Nanobody mutations against a DUF3303 family protein

The target is a DUF3303 family protein from a Saprospiraceae bacterium.

Target sequence: MTFLVIEKFNKDKIKLLYQRLEKEGRLMPEGIEYISSWIDIDITTCYQIVKGANIGQIQEWLTRWAGFAEFEIIPVIDSATASKIVLSEESQELKFC

Starting nanobody binder, numbered sequentially: EVQLQESGGGLVQAGGSLRLSCAASGSISNRDIFGWYRQAPGKQREVVAVILRRGLIEYVDSVKGRFTISRDNAKNTVYLQMNSLKPEDTAVYYCNVQKVGRLAEEEWGKGTLVTVSS

All structures and binding outcomes here are computed predictions, not measurements.

1. Problem: Is A104->P worth synthesizing for tighter binding? Solution: Likely yes; it is predicted to bind better. In the binder's CDR3, A104 packs against target I55 and makes a backbone hydrogen bond to target Q59. Proline lacks that bond in this model but rests against target I55, Q59 and I73. Its ring probably fills more of this surface while stiffening the loop. This variant becomes the baseline.

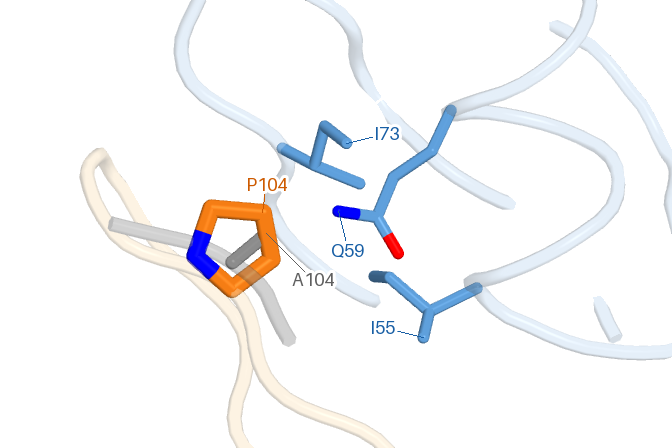
A104->P beside target I55, Q59 and I73, with the old side chain gray, the new one orange and target residues blue. In every panel, a dashed line is a polar contact in that particular model; only those that persist from model to model count as bonds in the text.

2. Problem: Is G101->P harmful or helpful? Solution: Very harmful, the prediction suggests. G101 in CDR3 forms a backbone-to-backbone hydrogen bond with target I73, on a strand. With proline, no reliable binding pose emerges. Its restricted backbone and missing amide hydrogen probably suit this close pairing poorly.

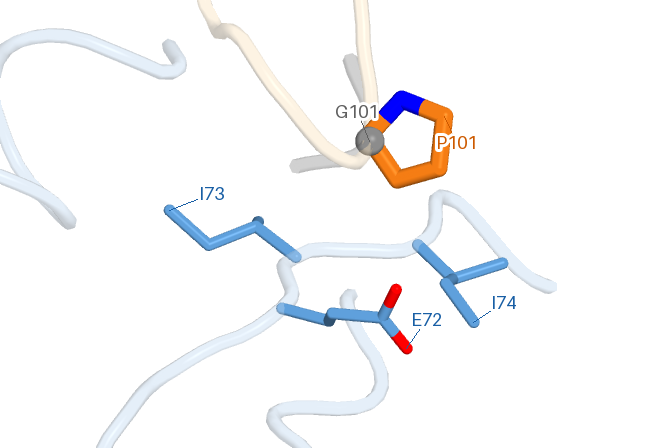
G101->P near target E72, I73 and I74.

3. Problem: Would P104->R bind less well than the baseline? Solution: Yes, far less well in the prediction. The contacts with target I55, Q59 and I73 give way to an uncertain pose. Long, charged arginine is plausibly a poor match for a largely nonpolar spot that accepts alanine and proline.

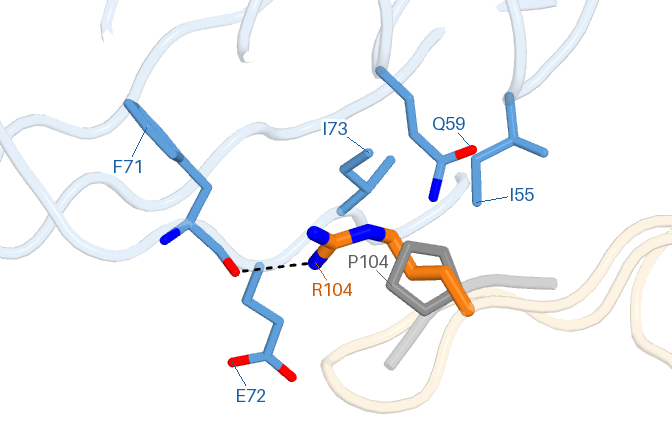
P104->R near target I55, Q59, F71, E72 and I73.

4. Problem: Does L56->F + R102->K make a better or a worse binder? Solution: A worse one, as modelled. L56 in CDR2 touches target I85, while R102 in CDR3 forms a salt bridge with target E72. The variant cannot be placed with confidence. Either the bulkier ring or the altered charged group could be responsible.

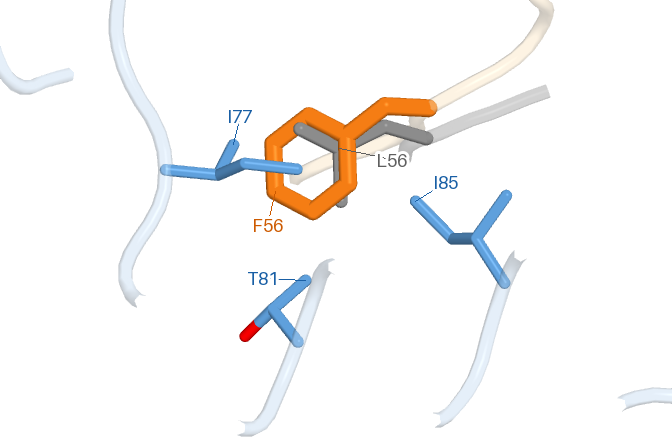
L56->F near target I77, T81 and I85.

5. Problem: How does R54->N + P104->F affect the favourability of binding? Solution: It is predicted to fall sharply, and no dependable pose remains. Asparagine removes the charge behind the salt bridge from CDR2's R54 to target E89. Phenylalanine may also crowd target I55, Q59 and I73, where proline fits. The two effects cannot be separated.

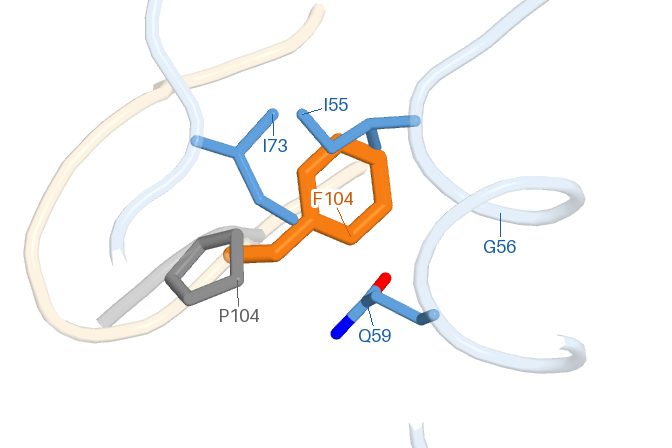
P104->F, laid onto the baseline pose, near target I55, G56, Q59 and I73.

6. Problem: Is R54->K + G101->A worth making for tighter binding? Solution: No, it is expected to bind far worse, with no convincing pose. Lysine keeps the charge that pairs with target E89, but has less reach. Alanine adds a methyl group where the backbone meets target I73. Given the proline result at 101, alanine is a suspect, though it is not tested alone.

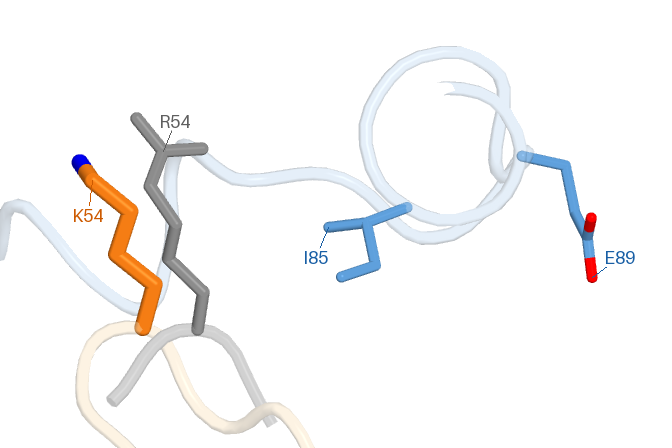
R54->K near target I85 and E89.

7. Problem: Does E58->D help or harm? Solution: Neither, by the prediction. Binder E58 lies against target M1. The shorter aspartate instead meets target L94, K95 and F96, near the chain's end, and hydrogen bonds to the F96 backbone. The exchange brings no apparent gain, so the baseline keeps E58.

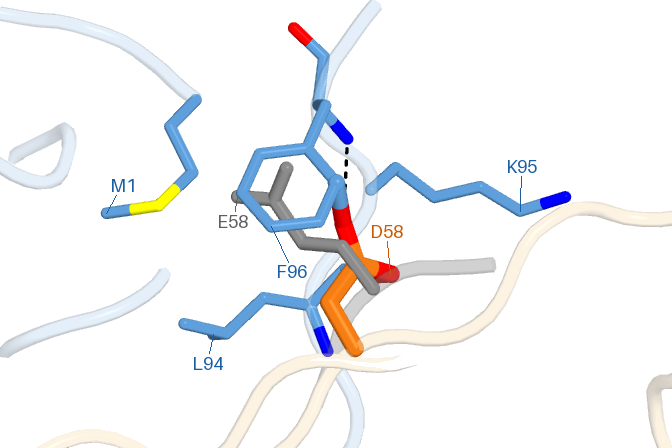
E58->D with target M1, L94, K95 and F96.

8. Problem: Would L56->Q bind less well than the baseline? Solution: Yes, it is computed to be weaker. Leucine contacts target I85, and glutamine contacts both I85 and I77. Touching more is not enough, perhaps because a polar amide gains little between hydrophobic side chains.

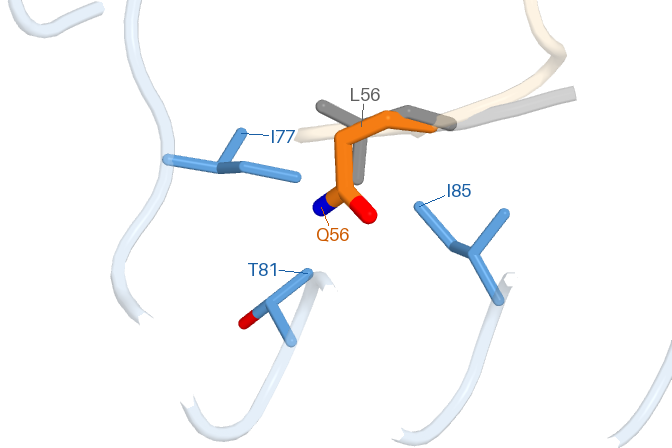
L56->Q near target I77, T81 and I85.

9. Problem: Is the binder better or worse with E58->N + G101->M? Solution: Much worse in the model, which finds no trustworthy pose. Asparagine shortens and neutralizes the side chain beside target M1. Methionine adds bulk at the backbone bond to target I73. Position 101 again seems the likelier cause, although the mutations come together.

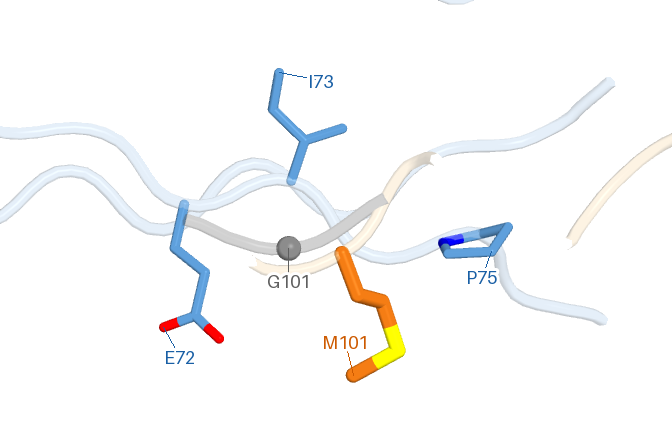
G101->M near target E72, I73 and P75.

10. Problem: What does L52->Y + V100->T do to the favourability of binding? Solution: It goes up, according to the prediction. In CDR2, L52 packs against target P75, and the broader tyrosine also reaches target M1. In CDR3, threonine is close to valine in size and keeps its contacts with target I55 and P75. The added aromatic contact may explain the gain, but neither mutation can be credited alone. Both enter the baseline.

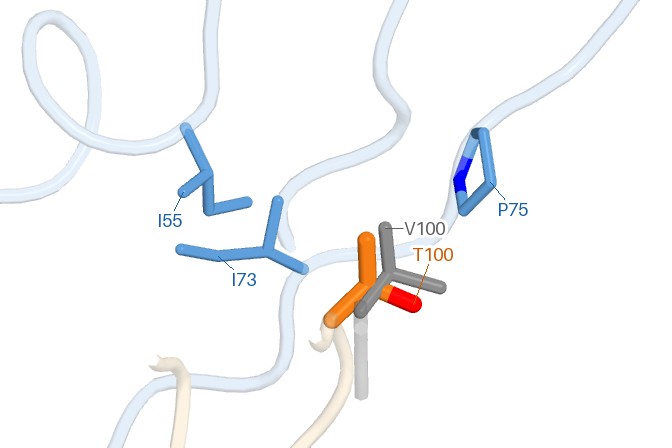
V100->T near target I55, I73 and P75.

11. Problem: Does E105->V merit synthesis for tighter binding? Solution: Probably not; predicted binding looks unchanged. Both glutamate and valine at this CDR3 position only graze target I55, so their chemistry seems to matter little. E105 stays.

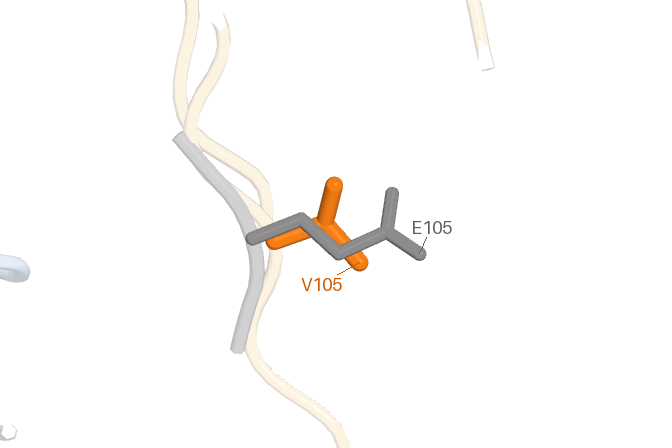
E105->V, with no target residue close enough to draw.

12. Problem: Is G101->N + E106->A harmful or helpful? Solution: Severely harmful in the prediction, leaving the pose unresolved. E106 in CDR3 hydrogen bonds to target N54 and the backbone of target G56, and packs against target N54 and I55. Alanine cannot supply those side-chain bonds, while asparagine may disturb the pairing with target I73. Either could account for the loss.

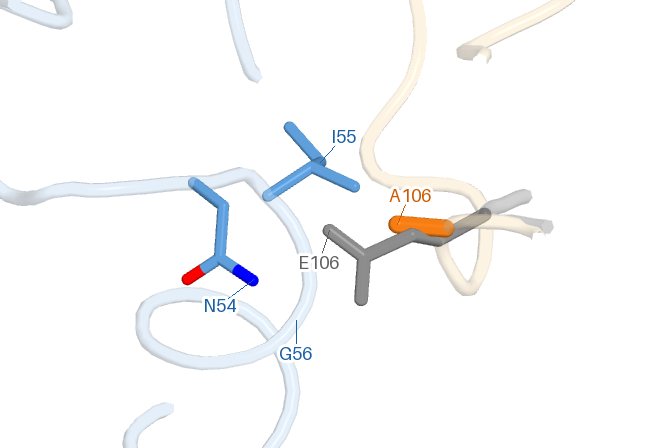
E106->A, laid onto the baseline pose, near target N54, I55 and G56.

13. Problem: Would L56->A bind less well than the baseline? Solution: No, it is predicted to bind better. In this baseline, leucine touches target I77, I85 and L94, whereas alanine keeps only I77. The pose shifts, bringing binder Y52 against target I77 and restoring the salt bridge from binder R54 to target E89. A small side chain probably lets CDR2 settle in a way that leucine, glutamine and phenylalanine do not. A56 joins the baseline.

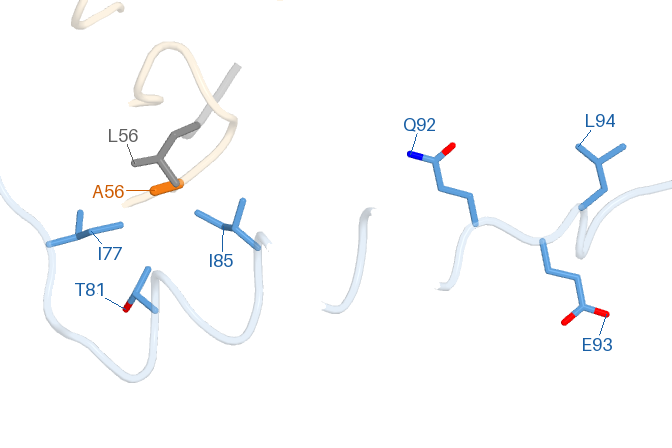
L56->A with target I77, T81, I85, Q92, E93 and L94.

14. Problem: Does R102->K give a better or a worse binder? Solution: Neither; modelled binding stays comparable. Lysine still lies against target E72 and near the like-charged target K8, but loses the salt bridge to E72. That bridge appears dispensable, which points to phenylalanine in variant 4, although the baseline has since changed. R102 stays.

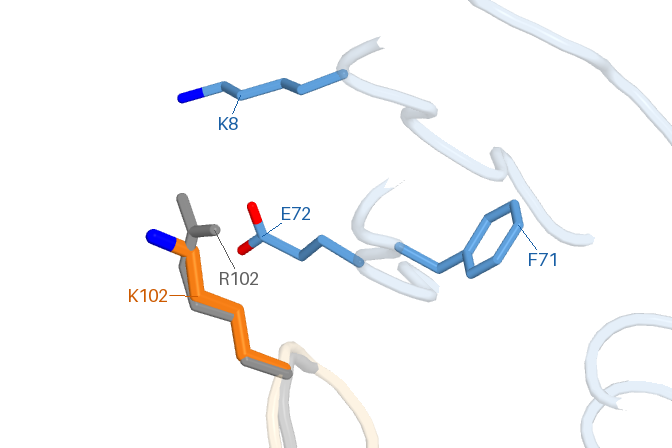
R102->K near target K8, F71 and E72.

15. Problem: How does N30->S affect the favourability of binding? Solution: It is essentially unaffected in the prediction. Neither residue at this CDR1 position touches the target consistently. Framework residue Y37 loses its packing against target A53, at no evident cost. The baseline keeps N30.

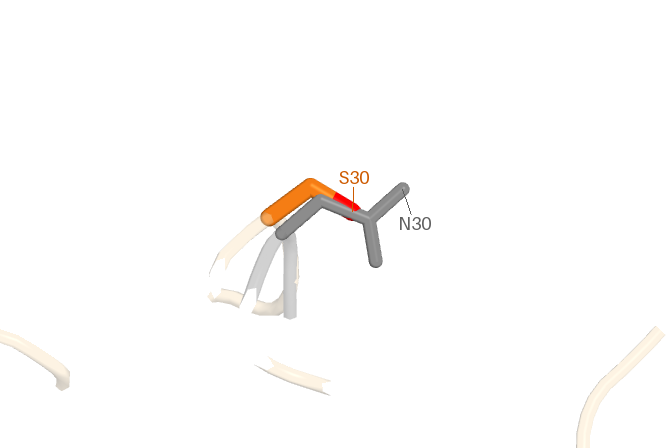
N30->S, with no target residue close enough to draw.

16. Problem: Is R31->Y worth synthesizing for tighter binding? Solution: Probably not; binding is expected to be about the same. Neither arginine nor tyrosine makes lasting target contact from this CDR1 position, so the ring apparently has nothing to pack against. R31 stays.

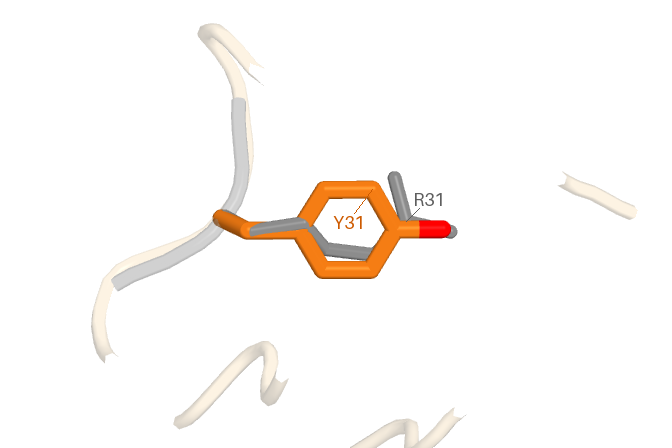
R31->Y, with no target residue close enough to draw.

17. Problem: Does T100->I help or harm? Solution: It is predicted to do great harm. Isoleucine still touches target I55 and P75, but binder I33 loses target F3, binder Y52 loses target P75, and binder G101 loses its bond to target I73. Since valine and threonine both fit, the extra carbon probably wedges the surfaces apart.

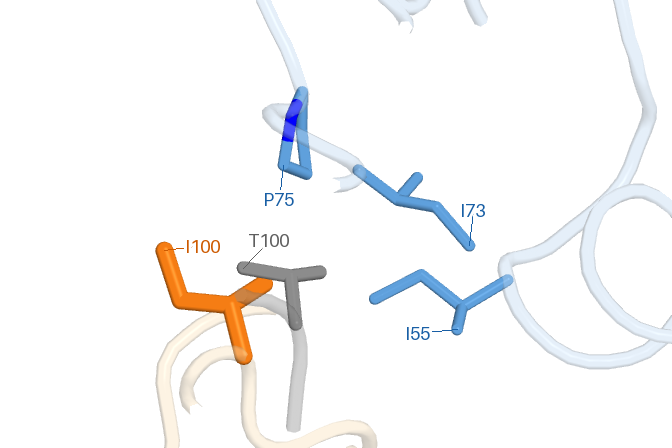
T100->I near target I55, I73 and P75.

18. Problem: Would G101->A + P104->G bind less well than the baseline? Solution: Yes, far less well as computed, and without a settled pose. Here P104 packs against target I55 and Q59 and makes a backbone hydrogen bond to Q59. Glycine removes its ring and loosens the loop, while alanine may crowd the backbone pairing with target I73. Their shares of the loss are unknown.

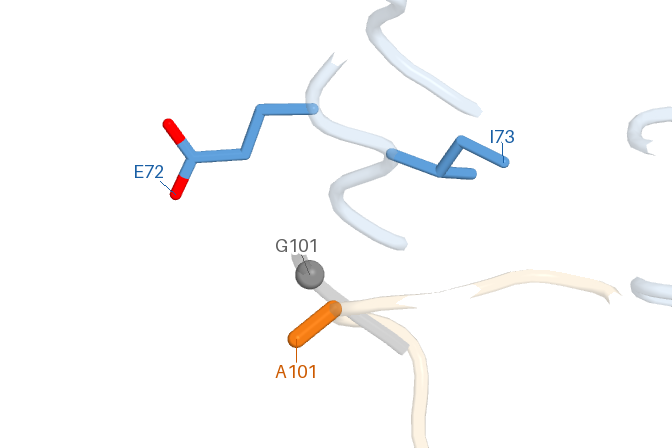
G101->A, laid onto the baseline pose, near target E72 and I73.

19. Problem: Does Y52->F + E58->D make a better or a worse binder? Solution: A worse one, the model suggests. Phenylalanine drops the hydroxyl but keeps tyrosine's contacts with target M1, P75 and I77. Aspartate only brushes target M1, and the salt bridge from binder R54 to target E89 disappears. That may explain the decline, but neither mutation is isolated on this baseline. Both are discarded.

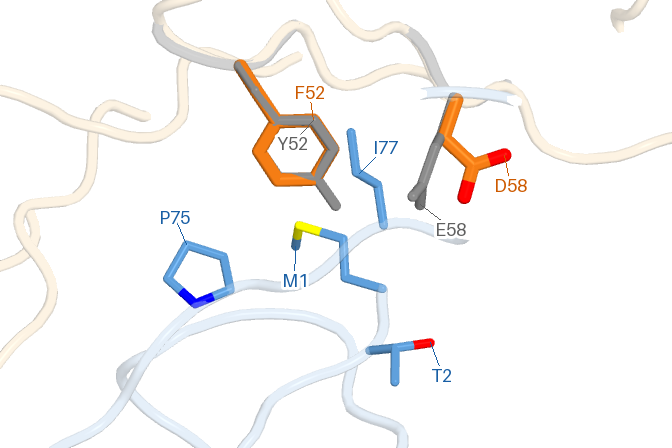
Y52->F + E58->D near target M1, T2, P75 and I77.

The best design overall is variant 13, carrying L52->Y + L56->A + V100->T + A104->P. It is predicted to bind far better than the starting nanobody, with moderate confidence in the modelled interface.

Final sequence: EVQLQESGGGLVQAGGSLRLSCAASGSISNRDIFGWYRQAPGKQREVVAVIYRRGAIEYVDSVKGRFTISRDNAKNTVYLQMNSLKPEDTAVYYCNVQKTGRLPEEEWGKGTLVTVSS

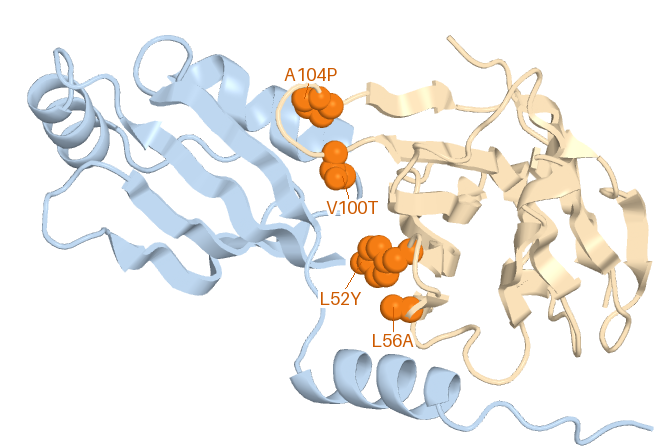
The final complex, with the target pale blue, the binder pale orange and side chains that differ from the start as orange spheres.

For this target, the predictions favor a compact CDR3 fitted against target I55 and the strand carrying I73 and P75. That means a valine-sized side chain at binder 100, glycine at 101 for backbone pairing, and proline at 104. Binder Y37, Q98 and E106 supply hydrogen bonds around target A53 to I55, though none is tested alone.

In CDR2, the favored combination is tyrosine at 52 across target M1, P75 and I77, a small residue at 56, and arginine at 54 facing target E89. Binder I33, V50 and E58 complete the packing around target M1.

The predictions argue against replacing binder G101, since every variant that does so fares far worse. They also disfavor isoleucine at 100 and large side chains at 56 or 104. The mutations tried at binder 30, 31 and 105, and lysine alone at 102, make little predicted difference.